Researcher: The target is a DUF7149 domain-containing protein from Staphylococcus pseudintermedius, possibly just one domain of it, and the binder is a 64-residue minibinder.

Target sequence: MMSKEKLNTKAFQEIIAYYLNERLIYKNLEIKKVIITNGLSWFIIEAKEIEKYFFKNKNLIDLVTKFYNNQLSSNKTDFLYSEVIAPEIDKSIEKGITIAHFDLRHALKQGDKIEIKKII

Starting binder: DDDDDEEILFYAEADEDNARIIVPVLREVLGDDEAAQPVVPGAPRRRIVYRRRRGGRWTARLLQ

Modelled complex:
Amino acid sequence: MMSKEKLNTKAFQEIIAYYLNERLIYKNLEIKKVIITNGLSWFIIEAKEIEKYFFKNKNLIDLVTKFYNNQLSSNKTDFLYSEVIAPEIDKSIEKGITIAHFDLRHALKQGDKIEIKKII
Amino acid sequence: DDDDDEEILFYAEADEDNARIIVPVLREVLGDDEAAQPVVPGAPRRRIVYRRRRGGRWTARLLQ
């Protein structure tokens, strides 16, 4: 599960892989942000950040494109997540990718009315 | 401007441990029970991606 203490999780890896597949294979330019959540903890990454740290990484894009075209020795998604995308997530965090985070636990303890649609 | 072309990808972790927490939140965000159906108690752990497309409708896909 993604947390402030461990950002580089399967959730992050999968959503980046999904974004890149949509962008590269389906030519989908309409995704503006990605959100990773368990209902209480919410992580939001703007598409601009994903473009900056992942899509503009030519080596990464070459590998991901080859993966989806079955041109790599492995076609296992765990390979894509753990061996291709996960190292790049570590690098992006080190370089300062912006990841917005909020946690609803305090508001729920206070009995506050929460309008998630206003936040996202 | 034309928010009709905007898509937002939700990645919601759904498993038996957090289904009771996340289903009500997803219903509030997604706007109906159909959008929340992939979060089912007792199912194998899955990663679910939700997309909002033109017109504000949500769709769901399971990730492997």

Where do they meet?

Modeller: The binder's first strand pairs with the target strand from K33 to T37. Its sheet also meets the target helix bearing E14, Y18 and E22, while its helix lies against target W42. All structures and effects here come from computation, not experiment. Each mutant is compared with the reference, the best design so far, and residues are the binder's unless marked as the target's.

Researcher: R47, on the second strand, rests against target E14. How would you characterise the impact of R47N on the bound state?

Modeller: It is predicted to be essentially unaltered, so arginine stays. Asparagine hydrogen-bonds to target E14, perhaps an even trade.

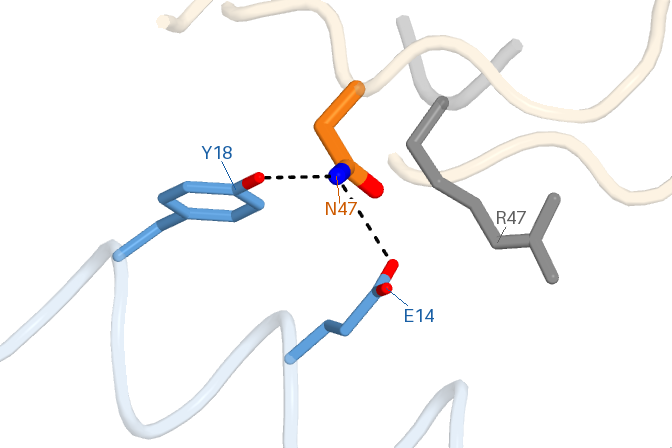
R47N near target E14 and Y18, with the old binder laid onto the new pose, the old side chain gray, the new orange and target residues blue. Throughout, dashed lines are the polar contacts of just the one model drawn; the text follows the consensus of the predictions, so the two can differ.

Researcher: V49, on the same strand, touches target Y18. Does V49I weaken binding?

Modeller: No, it strengthens predicted binding and becomes the reference. The contacts don't explain why: isoleucine has no consistent partner, and R61 loses its hydrogen bond to target Y18.

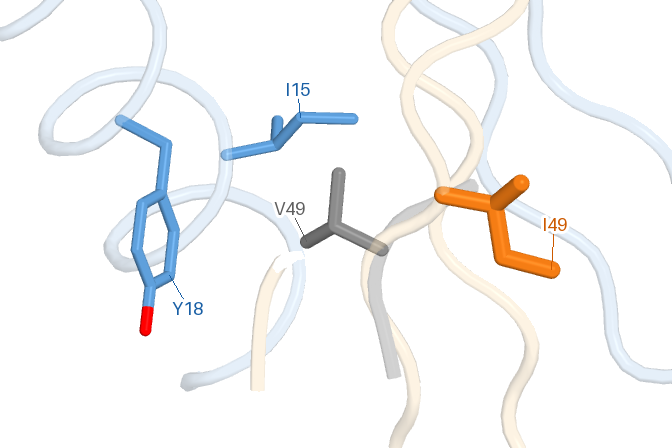
V49I beside target I15 and Y18.

Researcher: On the first strand, F10 touches target I35, T37 and W42, while Y11 meets target A11, I15 and I36 and hydrogen-bonds to target E14. Helix residue E28 hydrogen-bonds with target I116 and K117. Would the F10D, Y11F, E28R mutant bind weaker than the reference, or stronger?

Modeller: Far weaker, by prediction, so it is dropped. No reliable pose emerges. Burying aspartate against a hydrophobic patch could be costly, but no single replacement can be blamed.

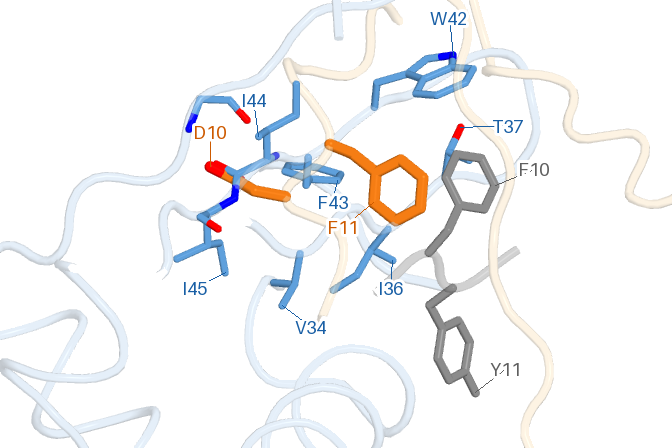
Y11F and F10D laid onto the earlier pose, near target V34, I36, T37 and W42.

Researcher: I8, on the first strand, lies against target K33 and I35. Does I8L favour binding or disfavour it?

Modeller: Disfavours it in the model, so I8 stays. The pose becomes uncertain; possibly isoleucine's beta-branching supports the pairing strand better.

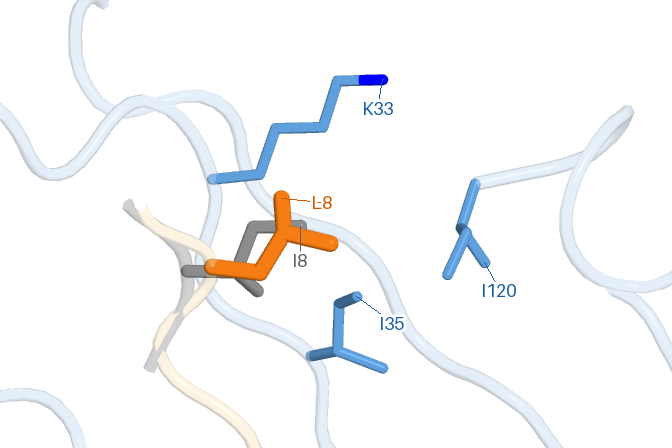
I8L with target K33, I35 and I120.

Researcher: Loop residue D15 contacts target M1. Does D15N improve binding?

Modeller: No, predicted binding worsens, and aspartate remains. Its charge may matter, but without a dependable pose the cause is unclear.

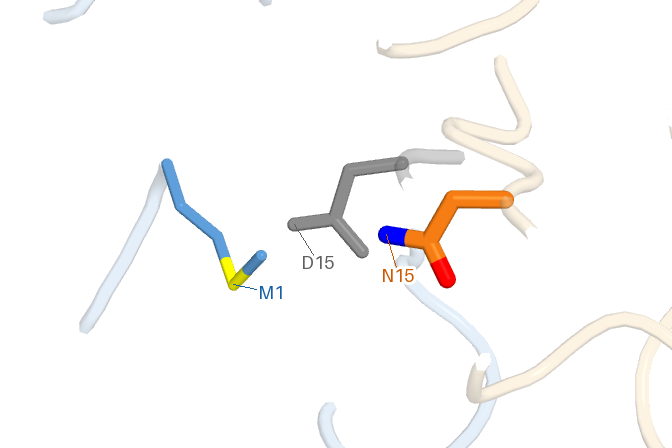
D15N beside target M1.

Researcher: A12, on the first strand, only grazes target T37. What does A12V do to the bound state?

Modeller: The modelled complex is stabilised, making this the reference. Valine still only grazes target T37, but I49 now meets target I15 and Y18, while I22 leaves target N38. Valine's preference for strands may steady the pairing.

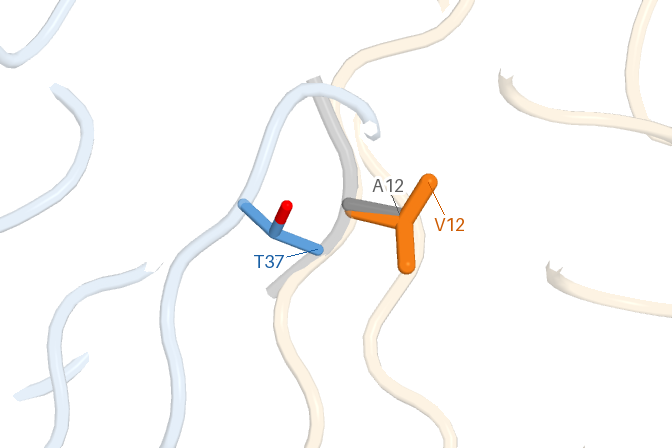
A12V beside target T37.

Researcher: R52, on the second strand, brushes target I120. Does R52Y weaken binding?

Modeller: Yes, it is predicted to, so R52 stays. Tyrosine scarcely reaches target K117, and F10 loses contact with target T37. The ring apparently finds little to pack against.

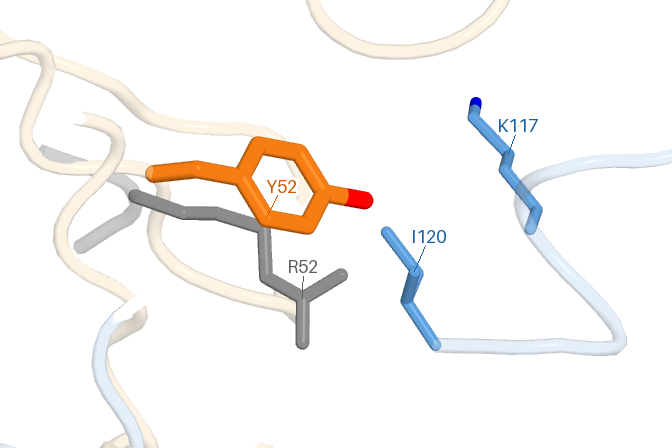
R52Y with target K117 and I120.

Researcher: E13 touches target M1 and pairs backbone to backbone with target T37. Would E13L bind weaker or stronger?

Modeller: Much weaker, the prediction says, and it is discarded. The binder cannot be placed with confidence. Leucine could make the same backbone bond, so perhaps this end of the strand suits a polar side chain.

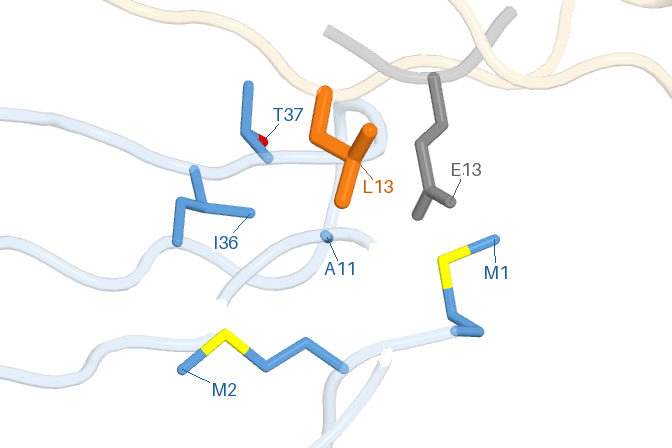
E13L laid onto the earlier pose, near target M1, M2, I36 and T37.

Researcher: R61, on the third strand, leans on target Y18. Does R61L favour binding or disfavour it?

Modeller: Neither, it seems from the model, so the reference stands. Leucine also touches target Y18, suggesting it can substitute for arginine's hydrocarbon stem.

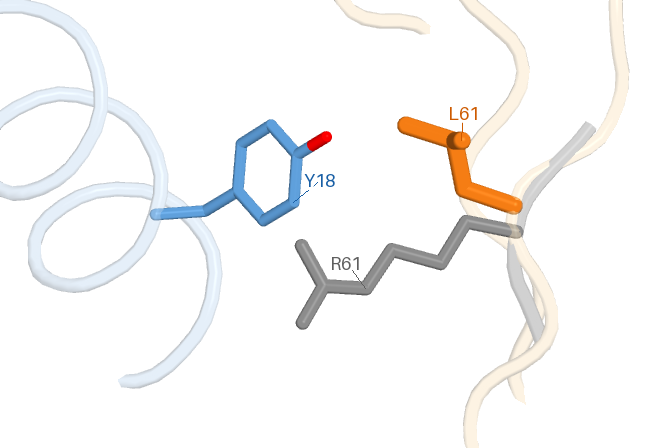
R61L beside target Y18.

Researcher: F10 still contacts target I35, T37 and W42, and Y11 target A11, E14, I15 and I36. Helix residue P24 has no lasting partner. Do F10L, Y11W and P24A together improve binding?

Modeller: Yes, in the prediction, and all three are carried forward. Leucine keeps only target I35, while tryptophan preserves tyrosine's contacts, including the hydrogen bond to target E14. I22 gains target T37, N38 and G39. Removing proline might relax the helix, but the credit cannot be divided.

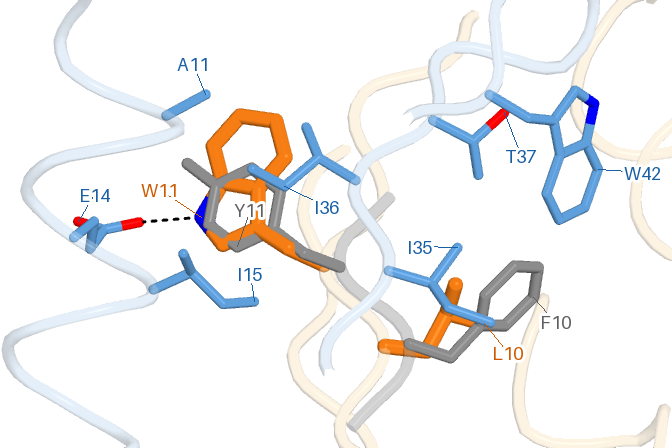
Y11W and F10L among target E14, I15, I35 and W42.

Researcher: The backbone of terminal Q64 hydrogen-bonds to target Y18. How does Q64P affect the bound state?

Modeller: Its computed stability is about the same, and Q64 remains. Proline keeps that bond, so the side chain probably matters little.

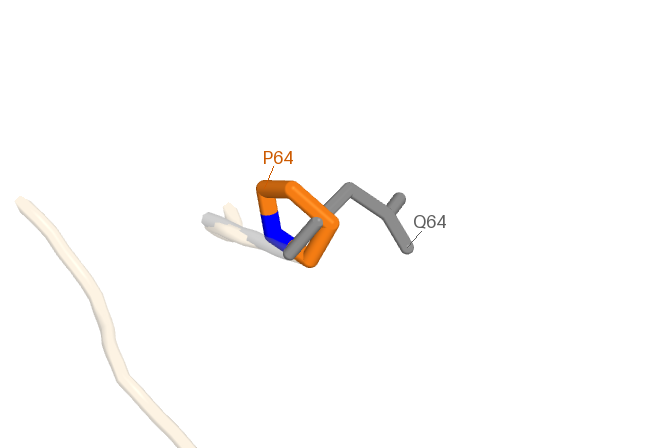
Q64P, with no target residue close enough to draw.

Researcher: Loop residue D5 skims target E30. On the first strand, E7 hydrogen-bonds to target N28 and pairs with target E30 and K32. Helix residue N18 bonds to the backbone of target N38. Do D5N, E7S and N18V weaken binding?

Modeller: Yes, predicted binding falls, so none is kept. N5 gains a hydrogen bond to target E30 and serine retains the pairing, but the bonds to target N28 and N38 vanish. Either loss could contribute.

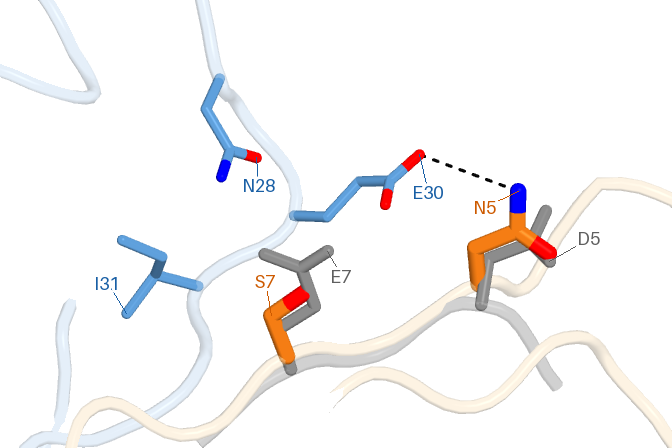
E7S and D5N near target N28, E30 and I31.

Researcher: V25, in the helix, nestles against target W42 and L104. Would V25M bind weaker or stronger?

Modeller: Weaker is the expectation, so valine stays. Methionine loses both contacts and hardly reaches target I116, while I22 leaves target T37 and W42. The longer chain may push the helix out of place.

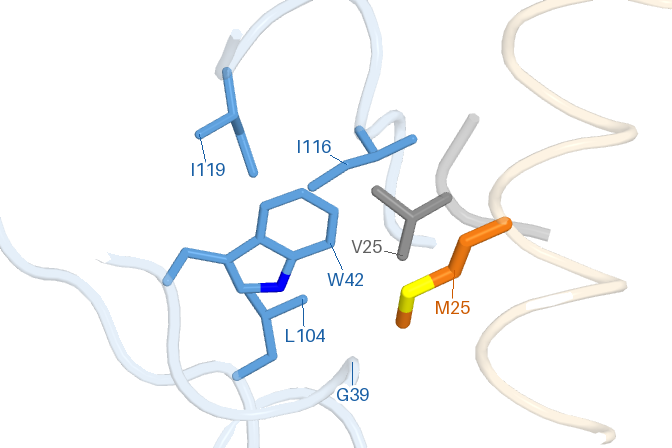
V25M among target W42, L104 and I116.

Researcher: Besides bonding to target N28, E7 lies against target E30 and I31. Does E7K favour binding or disfavour it?

Modeller: It strongly disfavours modelled binding and is rejected. Lysine keeps the backbone pairing and forms a salt bridge with target E30, but loses target N28, while Q64 loses its bond to target Y18. The new charge pair apparently cannot repay those losses.

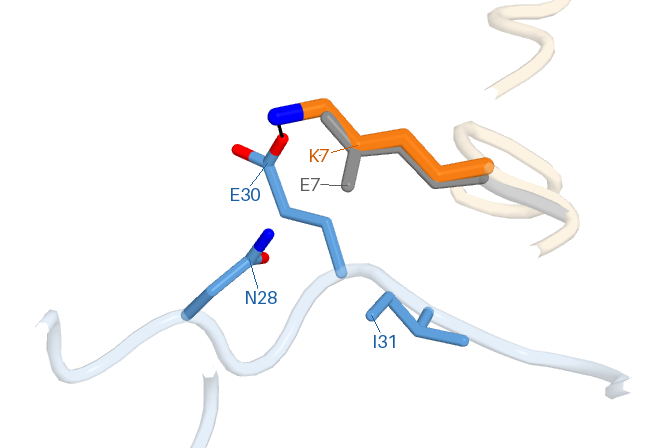
E7K with target N28, E30 and I31.

Researcher: W11 contacts target A11, I15 and I36 and hydrogen-bonds to target E14. Does W11S improve binding?

Modeller: Yes, predicted binding improves, giving a new reference. Serine gives up target A11 and E14 but still touches target I15 and I36 and pairs with target I35 and T37. R45 now reaches target A11, and R47 hydrogen-bonds to target Y18. Removing the ring may give these arginines room.

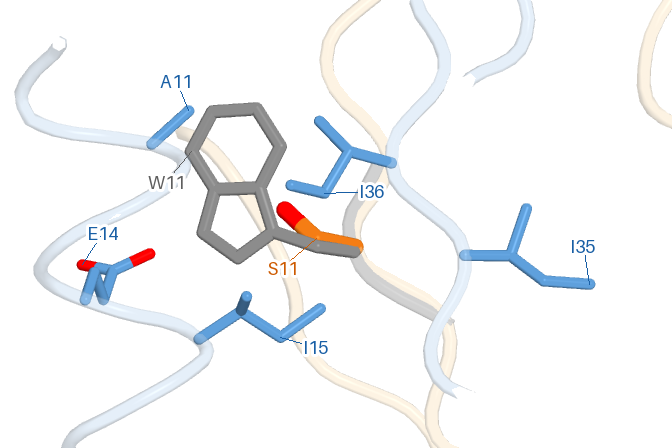
W11S among target A11, E14, I15, I35 and I36.

Researcher: In the sheet, E6 touches target K32, E13 pairs with target T37, and I49 now rests on target E22. How would you characterise the impact of E6M, E13D and I49E?

Modeller: The bound state is predicted to be greatly destabilised, so the reference holds. M6 and D13 preserve those contacts, but E49 puts negative charge beside target E22, and R47 loses its bond to target Y18. Repulsion is plausible, though this mutant doesn't isolate it.

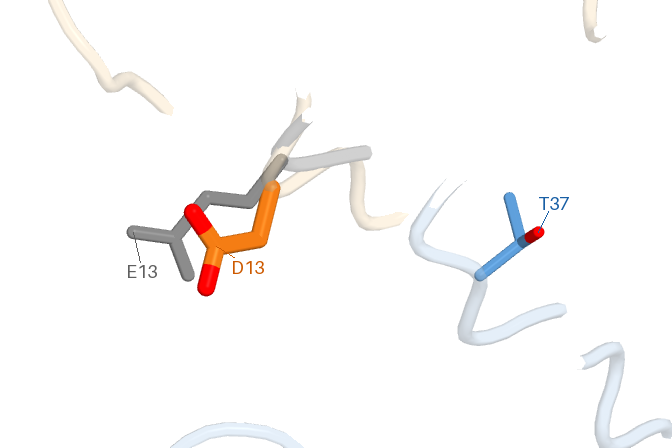
E13D beside target T37.

Researcher: Helix residue I22 covers target T37, N38, G39 and W42. Does I22A weaken binding?

Modeller: No, computed binding looks unaffected, and I22 is retained. Alanine keeps only target W42, but V12 settles onto target T37 and L26 onto target W42, which may compensate.

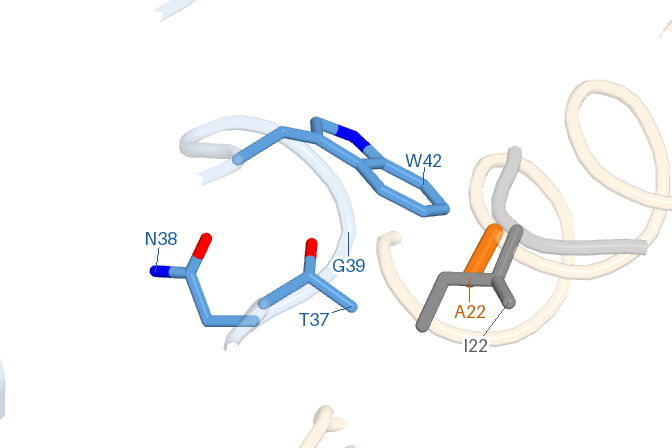
I22A with target T37, N38, G39 and W42.

Researcher: Loop residue R45 touches target A11 and forms a salt bridge with target E14. Would R45E bind weaker or stronger?

Modeller: Far weaker in the model, so arginine stays. Glutamate holds no stable contact, and S11 loses target I15. Reversing the charge probably turns attraction to target E14 into repulsion.

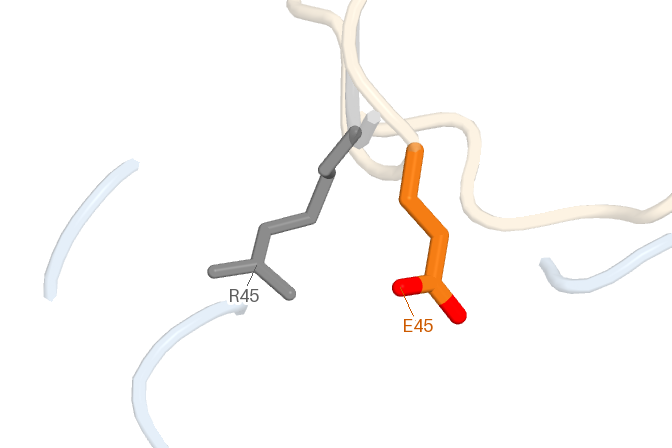
R45E with the old binder laid onto the new pose and no target residue close enough to draw.

Researcher: Which design comes out best overall?

Modeller: The one carrying F10L, Y11S, A12V, P24A and V49I. It is predicted to bind far better than the start, with a confidently modelled interface.

Final binder: DDDDDEEILLSVEADEDNARIIVAVLREVLGDDEAAQPVVPGAPRRRIIYRRRRGGRWTARLLQ

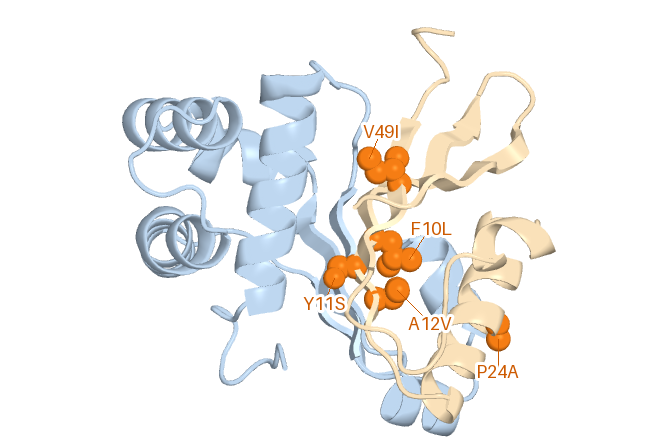
The final complex, with the target pale blue, the binder pale orange and side chains that differ from the start as orange spheres.

Researcher: What does this target want from a binder?

Modeller: The predictions favour a strand whose backbone, at positions 7, 9, 11 and 13, pairs along target E30 to T37. It carries hydrophobic I8, L9 and L10, beta-branched V12, a small serine at 11, and glutamates at 7 and 13, with E7 reaching target N28. In the helix, compact V25 suits target W42, while position 22 tolerates trimming. Arginines complement the target's acidic helix, with R45 and R47 bridging to target E14 and the more replaceable R61 to target E22.

The predictions disfavour reversing the charge at 7 or 45, leucine at 8 or 13, asparagine at 15, methionine at 25 and tyrosine at 52. Acidic residues at 10 and 49 also look risky, though each appears only alongside other replacements.